# Fitting a minibinder to the surface of Sll1307

How do you cover a protein surface where greasy side chains lie among polar groups? Burying hydrocarbon is generally favorable, but taking water away from a polar group has a cost. That is the problem at this site on Sll1307, a cyanobacterial protein.

The target sequence: MLKFTFTPLLTTIALTGLALPALALEETPVLPAEIAIKAAQSAIAACRQEGYGVTATVVNPEGNVLVVIRSDGALVHTVQTSFNKAYSAVTLATNHNLDRTSGILASMQAKGAQGVGTWPMPADPLTGITLFPGGVTLISQGKVVGGLGVSGTPIGMVDEGCAIKGRDAVLPDLR

The starting binder, 65 residues long: MKIDESFKLIASAVFATKKDKDGNLFDVKEAIYRHKKTGELYLAAVEEYENGDVKVVPGTNLIKI

Here is the predicted structure of the unmutated complex.
Amino acid sequence: MLKFTFTPLLTTIALTGLALPALALEETPVLPAEIAIKAAQSAIAACRQEGYGVTATVVNPEGNVLVVIRSDGALVHTVQTSFNKAYSAVTLATNHNLDRTSGILASMQAKGAQGVGTWPMPADPLTGITLFPGGVTLISQGKVVGGLGVSGTPIGMVDEGCAIKGRDAVLPDLR
Amino acid sequence: MKIDESFKLIASAVFATKKDKDGNLFDVKEAIYRHKKTGELYLAAVEEYENGDVKVVPGTNLIKI
Repeated sequence: MLKFTFTPLLTTIALTGLALPALALEETPVLPAEIAIKAAQSAIAACRQEGYGVTATVVNPEGNVLVVIRSDGALVHTVQTSFNKAYSAVTLATNHNLDRTSGILASMQAKGAQGVGTWPMPADPLTGITLFPGGVTLISQGKVVGGLGVSGTPIGMVDEGCAIKGRDAVLPDLR
Repeated sequence: MKIDESFKLIASAVFATKKDKDGNLFDVKEAIYRHKKTGELYLAAVEEYENGDVKVVPGTNLIKI
């Protein structure tokens, strides 16, 4: 008595799915502008509840600007400082396996760097680099898809708290 | 907690320049300090006067980071 053998076909399909080249080009989700705007607006709203007008900047994983929103009462220099926090989130924080800028200097110190004063300081400031809190990564499917930087409060941990709330508002959209 | 000789300034950024009630100019800054003995890092909002006097912004504290 022969049993029907249609079950092997499903097993073969699963095995061939595992044979795809893993070392080809890596794919990263693209952060839509609508999600970037929602993250920035939600961060601004969070800082408004703290009594501050801030600038929120969202960048892609390469540090290119997707969104800049300078809310009412935010000083003009916060356009640049919010960018620096977003840029440093996707560069320095990410290279240190961090999701925020507040941990960068401590991570450098733990790896034997003693921070500013043990490294040669460049004659000019590095574009987009900051050691201050206020930037967070936006992550989708285990990959960094952007960075959100907030600036306009007198203390970067408040800025970063707003950035975290902005990120949290879009977490369902980043699956 | 006060900023004293136990701390090394690592970085600072000026937020604003203001005057006190006596007309003295001071900078409101965000600063990162390292405690010299422990290596612990602190974020502070500080007021810095032209004579170099530094104090934590009233109503705020050092924040360990």

The binder lays three strands across the target's Leu105, its Leu131–Pro133 loop, and its Pro154–Met157 stretch, where a loop runs into a helix. Each mutant is made from the best design so far, the incumbent, and compared with it. All structures and binding effects here, however plausible, are computed rather than measured.

## 1. A13Q and L43D

The binder's Ala13 rests on target Phe132, while its Leu43 lies against Phe132, Pro133, Ile155, Gly156 and Met157. The prediction classes this mutant as strongly affinity-enhancing, and it becomes the incumbent.

Gln13 stays on Phe132. Asp43 gives up some packing but hydrogen-bonds to the target backbone at Gly156 and Met157. Backbone NH groups at the start of a helix suit a carboxylate, which may explain the gain, although Gln13 could contribute.

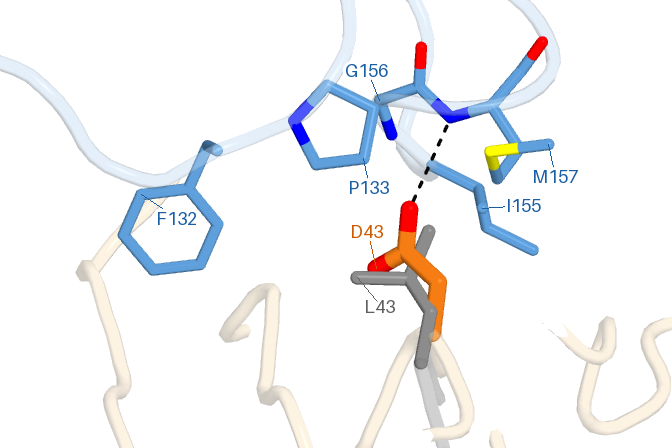
L43D beside target Phe132, Gly156 and Met157, with the old side chain gray, the new one orange and target residues blue. Dashes in these pictures mark polar contacts in a single prediction; the text follows the consensus of the predictions, so the two can differ.

## 2. A11L and R34L

Ala11, on the binder's first strand, grazes target Phe132, and Arg34, on the second, brushes target Gln109 and Gln114. With A11L and R34L, predicted binding improves, and both are carried forward.

Leu11 settles against target Leu131 and Phe132, whereas Leu34 only skims Gln109. Fuller hydrophobic coverage probably outweighs the loss of a backbone hydrogen bond from binder Gly39 to Gln109.

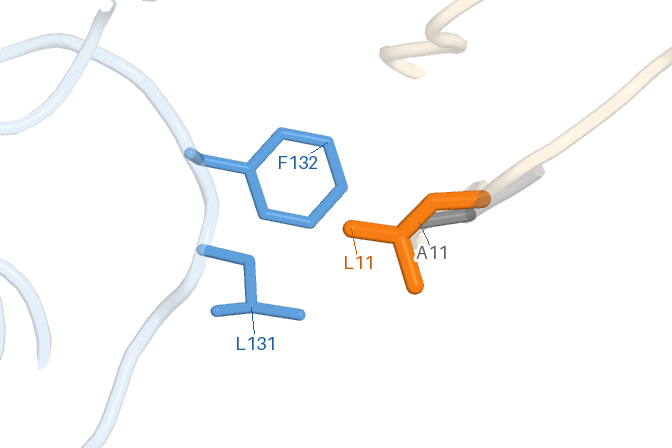
A11L beside target Leu131 and Phe132.

## 3. T60L and N61L

The binder's loop residues Thr60 and Asn61 hardly reach target Ile155. This pair is flagged as probably looser than the incumbent in the model, and is dropped.

Leu60 now leans on Ile155, Leu61 remains marginal, and binder Ile10 leaves target Leu105. Perhaps the loop prefers polar residues, but the contacts give no clear explanation.

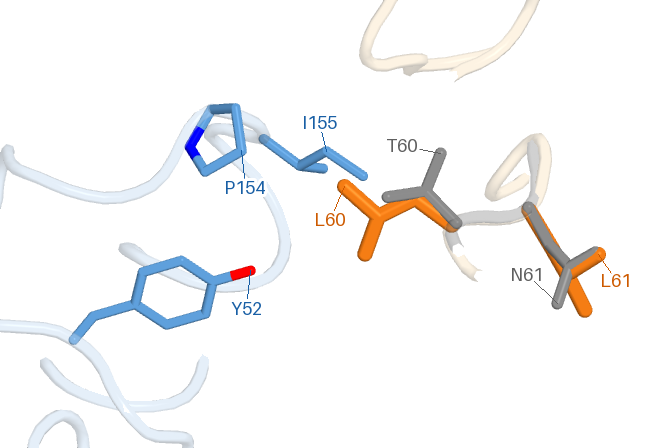
T60L and N61L near target Tyr52, Pro154 and Ile155.

## 4. E30L and L41F

Binder Glu30 touches target Phe132 and Ile155 and hydrogen-bonds to the Gly156 backbone. Binder Leu41 sits on the target helix at Leu105 and Ala106. As I read the prediction, these replacements are a loss for binding, so the incumbent stays.

Phe41 extends to target Gln109, and Leu30 meets Phe132 and Pro154. Leucine's side chain cannot bond to Gly156, a likely cost, though Phe41 may share the blame.

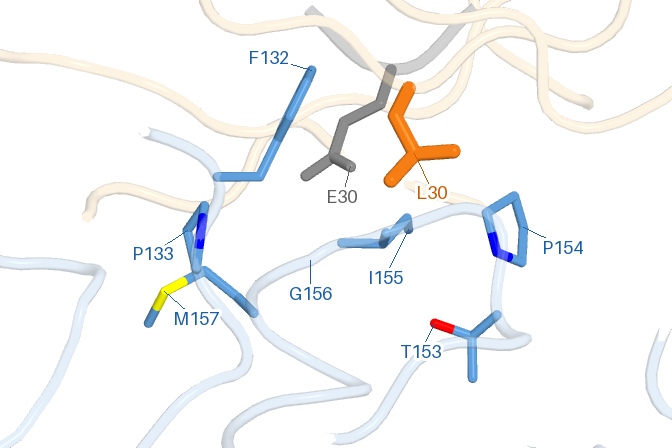
E30L among target Phe132, Pro154, Ile155 and Gly156.

## 5. K8E and K64R

The binder's Lys8 and Lys64 make glancing contact with target Val116 and Met157, respectively. Predicted binding under K8E and K64R is preserved, and neither is adopted.

Glu8 finds no lasting partner, and Arg64 stays at the fringe of Met157. Both seem too peripheral to matter much.

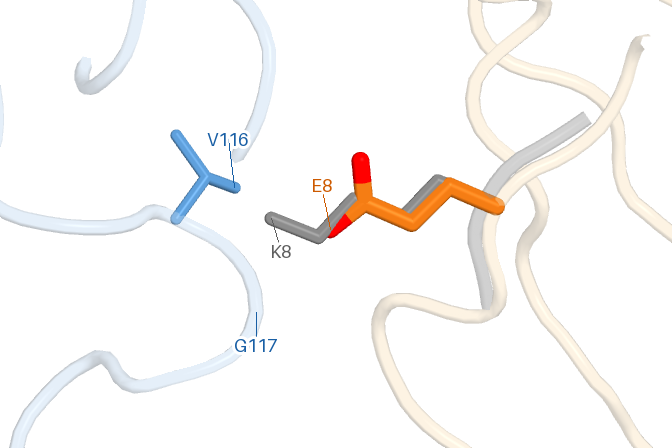
K8E near target Val116 and Gly117.

## 6. K64I and I65Q

At the binder's tail, Lys64 brushes target Met157, and Ile65 rests on Ser102 and Met157. For this pair, the computed consequence is that binding worsens. The incumbent stands.

Ile64 takes over those contacts as Gln65 disengages, but binder Ile63 loses target Ile155 and Met157. Moving the hydrophobic residue along by one apparently unsettles the tail.

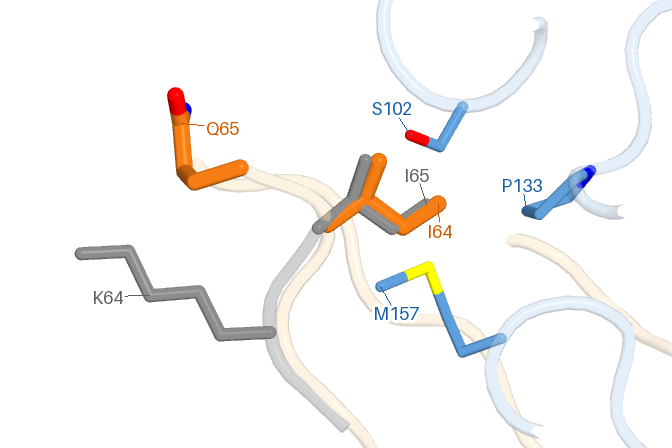
K64I and I65Q with target Ser102, Pro133 and Met157.

## 7. Q13D and L41H

Binder Gln13 lies on target Phe132, and binder Leu41 on Leu105 and Ala106. The predicted classification is affinity-neutral, leaving the incumbent in place.

Asp13 retains Phe132, and His41 retains Leu105 but not Ala106. Both positions seem to tolerate polar side chains that keep some packing.

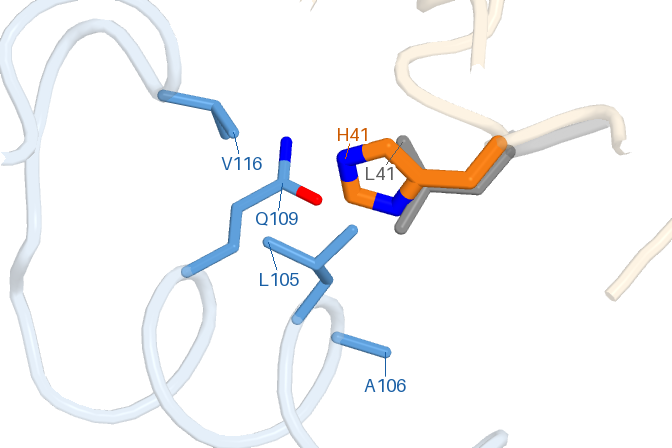
L41H beside target Leu105, Ala106 and Gln109.

## 8. D43L and A45F

Binder Asp43 bonds to the backbone of target Gly156 and Met157, while nearby Ala45 fits against target Pro154 and Ile155. With D43L and A45F, predicted binding weakens sharply, and the mutant is discarded.

No reliable bound arrangement emerges, so there are no new contacts to read. Leucine cannot make aspartate's hydrogen bonds, and phenylalanine may overfill alanine's space.

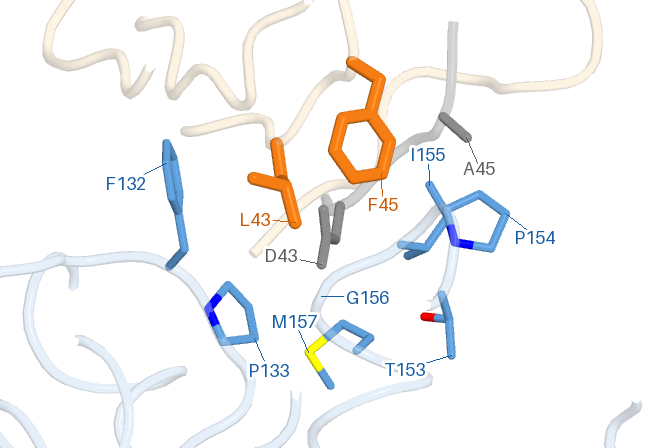
D43L and A45F with target Pro154, Ile155, Gly156 and Met157.

## 9. Q13V and D43M

Binder Gln13 contacts target Phe132, and binder Asp43 holds the Gly156–Met157 backbone. The model flags this mutant as probably far looser than the incumbent, which stays.

Val13 keeps Phe132, and Met43 spreads over target Phe132, Pro133, Ile155 and Gly156 without hydrogen bonding. Packing appears to be a poor substitute for those bonds.

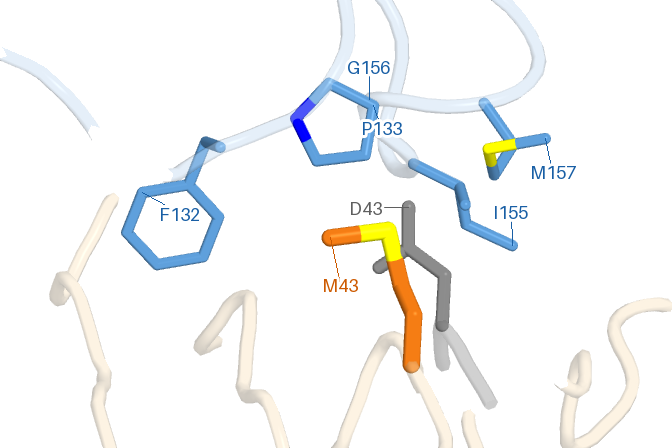
D43M against target Phe132, Pro133, Ile155 and Gly156.

## 10. K19R and L34Q

Binder Lys19 has no stable contact with the target, and binder Leu34 just reaches Gln109. The way I see it, this pair is a predicted gain for binding, and it makes the new incumbent.

Gln34 hydrogen-bonds to target Gln109, while Arg19 remains unengaged. Pairing one amide with another is the likelier source of the gain, though the replacements are not tested separately.

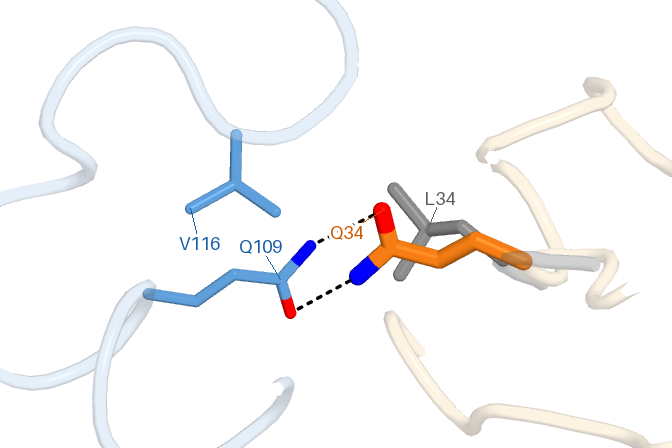
L34Q near target Gln109 and Val116.

## 11. F15W and K37E

In the incumbent, Phe15 rests on target His77, and the loop residue Lys37 has no regular target partner. Modelled binding under F15W and K37E is about the same, and neither is kept.

Neither Trp15 nor Glu37 holds on to the target, which suggests that the His77 contact is dispensable.

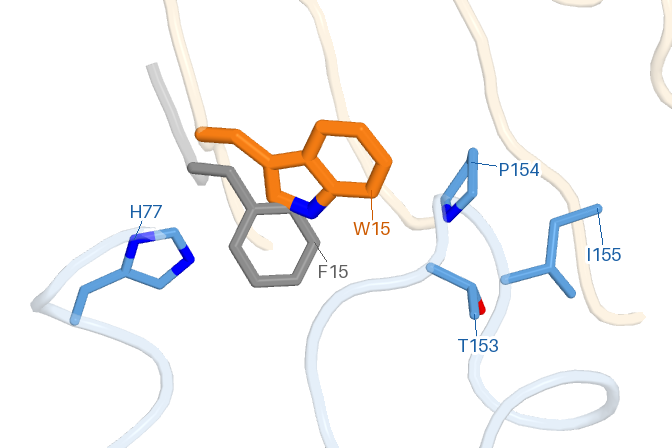
F15W near target His77, Thr153 and Pro154.

## 12. A31R and D43M

Binder Ala31 skims target Phe132, while binder Asp43 bonds to Gly156 and Met157. The expected consequence of these replacements is weaker binding, so both are set aside.

Arg31 makes no persistent contact. Met43 again packs without hydrogen bonds, and new contacts from binder Phe15, including a backbone hydrogen bond to target His77, apparently fail to compensate.

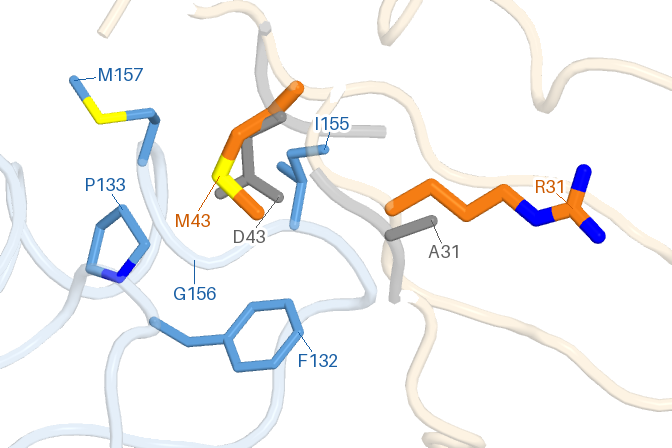
A31R and D43M with target Phe132, Gly156 and Met157.

## 13. F15E and D43S

Binder Phe15 touches target His77. Besides its hydrogen bonds, binder Asp43 packs against Pro133, Ile155 and Met157. This mutant is computed to be affinity-reducing and is not retained.

Glu15 hydrogen-bonds to His77. Ser43 keeps the backbone bonds but loses Pro133 and Ile155, and binder Glu30 ends up near the like-charged target Asp159. Thinner packing or charge repulsion could be responsible.

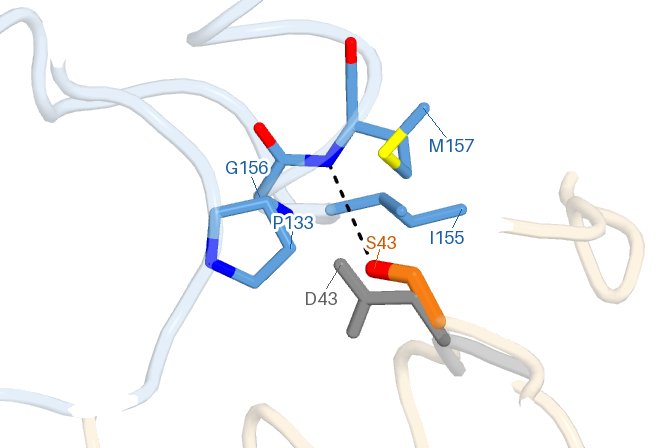
D43S beside target Pro133, Ile155, Gly156 and Met157.

## 14. L11W and E30L

Binder Leu11 nestles among target Leu105, Leu131 and Phe132, and binder Glu30 bonds to Gly156. With L11W and E30L, modelled binding weakens greatly. The incumbent remains.

Trp11 trades Leu105 for target Met121, while Leu30 keeps only Phe132. The missing Gly156 bond is again a suspect, and tryptophan's bulk may add to the damage.

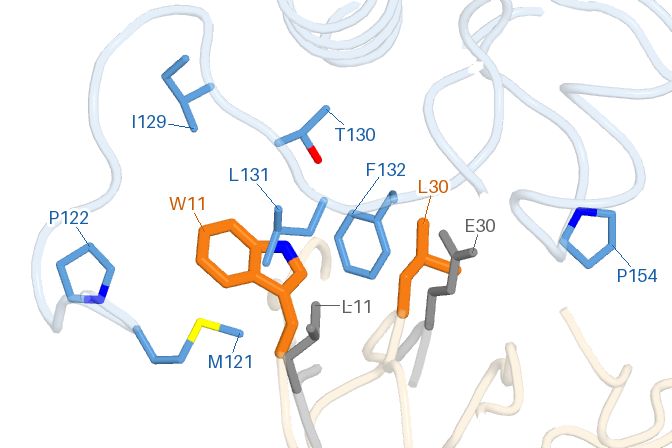
L11W and E30L with target Met121, Leu131 and Phe132.

## 15. Q34V and D43E

Binder Gln34 bonds to target Gln109, and binder Asp43 to the Gly156–Met157 backbone. The prediction flags this pair as probably looser than the incumbent, and it goes no further.

Val34 forfeits its hydrogen bond. Glu43 preserves the backbone bonds, but the binder's Ile10 and Leu11 leave target Leu105. Either the lost bond or a shift caused by the longer acid could explain the result.

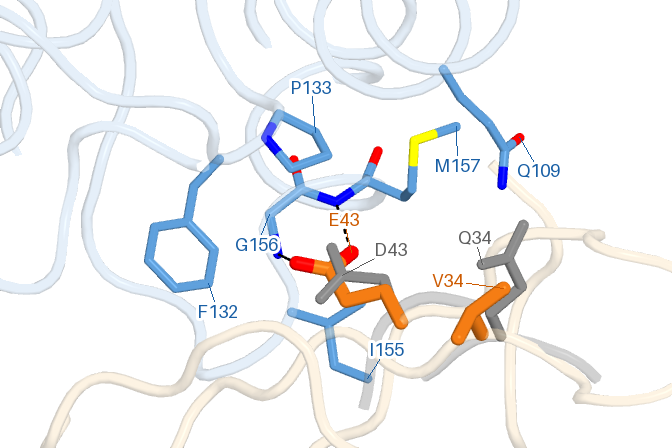
Q34V and D43E with target Gln109, Gly156 and Met157.

## 16. A45G and I63V

Binder Ala45 meets target Pro154 and Ile155, and binder Ile63 meets Ile155 and Met157. I read this mutant as a non-event for predicted binding, so the incumbent is unchanged.

Gly45 nearly loses touch, but Val63 keeps its partners. The binder's Val57 and Thr60 pick up Pro154 and Ile155, respectively, perhaps offsetting the trimmed side chains.

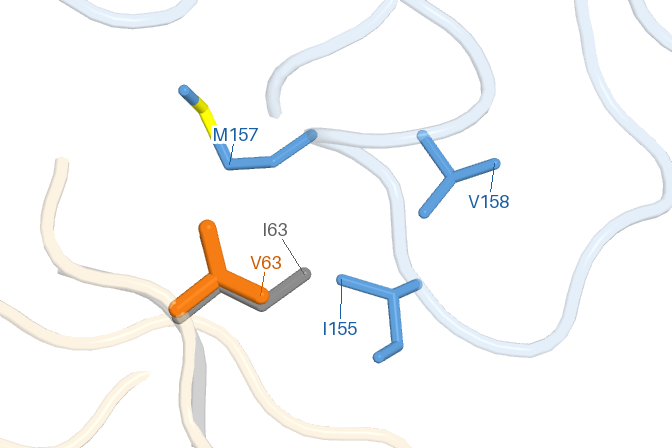
I63V beside target Ile155, Met157 and Val158.

## 17. F15L and E30S

Binder Phe15 leans on target His77, while binder Glu30 spans Phe132, Ile155 and the Gly156 backbone. Predicted binding under F15L and E30S is impaired, and both are dropped.

Leu15 only grazes His77, and Ser30 retains just Phe132. Serine is polar but probably too short to reach Gly156.

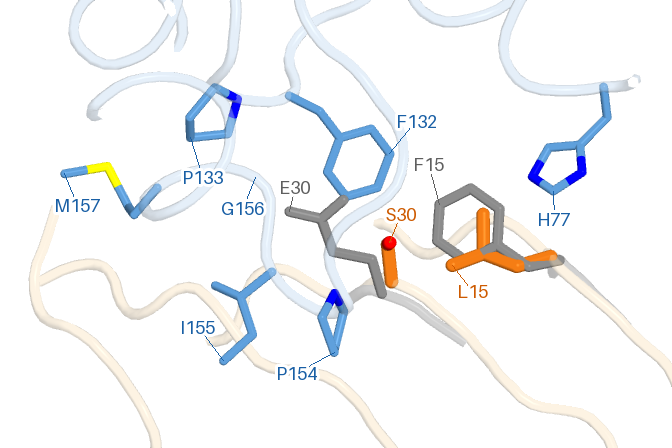
F15L and E30S with target His77, Phe132, Ile155 and Gly156.

## 18. I10V and D43N

Binder Ile10 touches target Leu105, and binder Asp43 bonds to Gly156 and Met157. For these replacements, the computed result is that binding holds, and the incumbent keeps its place.

Val10 still reaches Leu105, and Asn43 reproduces aspartate's packing and hydrogen bonds. Shape and the ability to accept hydrogen bonds seem to matter more here than charge.

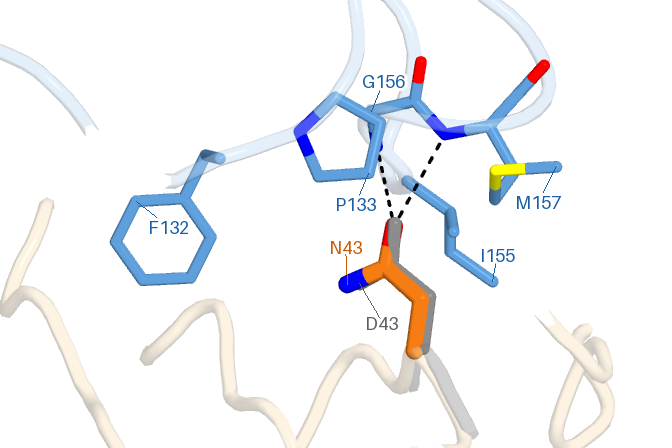
D43N beside target Pro133, Ile155, Gly156 and Met157.

## 19. L41Q and D43W

Binder Leu41 covers target Leu105 and Ala106, while binder Asp43 sits against the Gly156–Met157 backbone. The predicted classification is strongly affinity-reducing, and the mutant is rejected.

The model yields no trustworthy placement for the binder. Tryptophan plausibly crowds the site while removing aspartate's bonds, and Gln41 may also cost some packing.

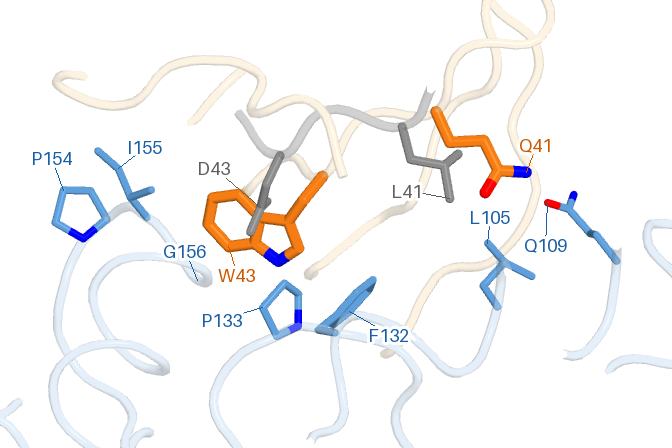
L41Q and D43W with target Leu105, Phe132, Ile155 and Gly156.

## What this target wants

The best design is mutant 10, carrying A11L, A13Q, K19R, R34Q and L43D relative to the start. Its interface is confidently modelled, and its predicted binding is far better than the starting binder's.

Its sequence: MKIDESFKLILSQVFATKRDKDGNLFDVKEAIYQHKKTGELYDAAVEEYENGDVKVVPGTNLIKI

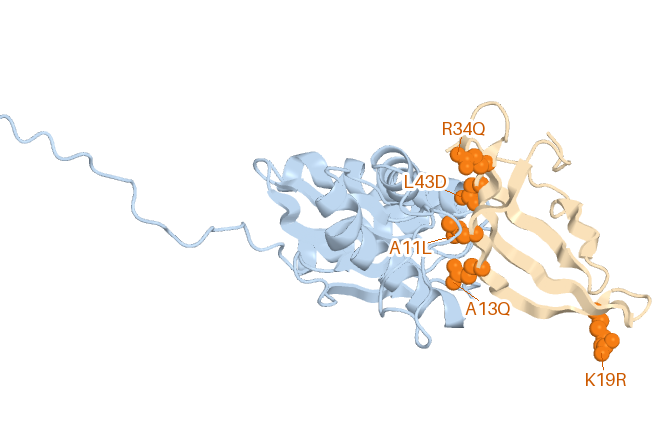
The whole final complex, with the target pale blue, the binder pale orange and side chains that differ from the start as orange spheres.

The predictions favor hydrogen bonds to the target backbone at Gly156 and Met157, surrounded by hydrophobic packing. Binder position 43 does best with a compact acceptor, aspartate or asparagine, and position 30 with a glutamate that reaches Gly156. Around them, the favored binder has Leu11 and Ile32 over target Leu105 and Phe132, Leu41 on Leu105 and Ala106, and branched hydrophobic residues at 63 and 65 against Met157. At the edge, its Gln34 pairs with target Gln109.

The predictions disfavor hydrophobic residues at binder position 43, and mutants with serine or glutamate there also fall behind. They likewise argue against leucine or serine at 30, glutamine at 65, leucines at 60 and 61, and possibly large aromatics at 11 and 45. Because the replacements come in pairs, these preferences are inferences, best supported at positions 43 and 30, where the pattern recurs with different partners.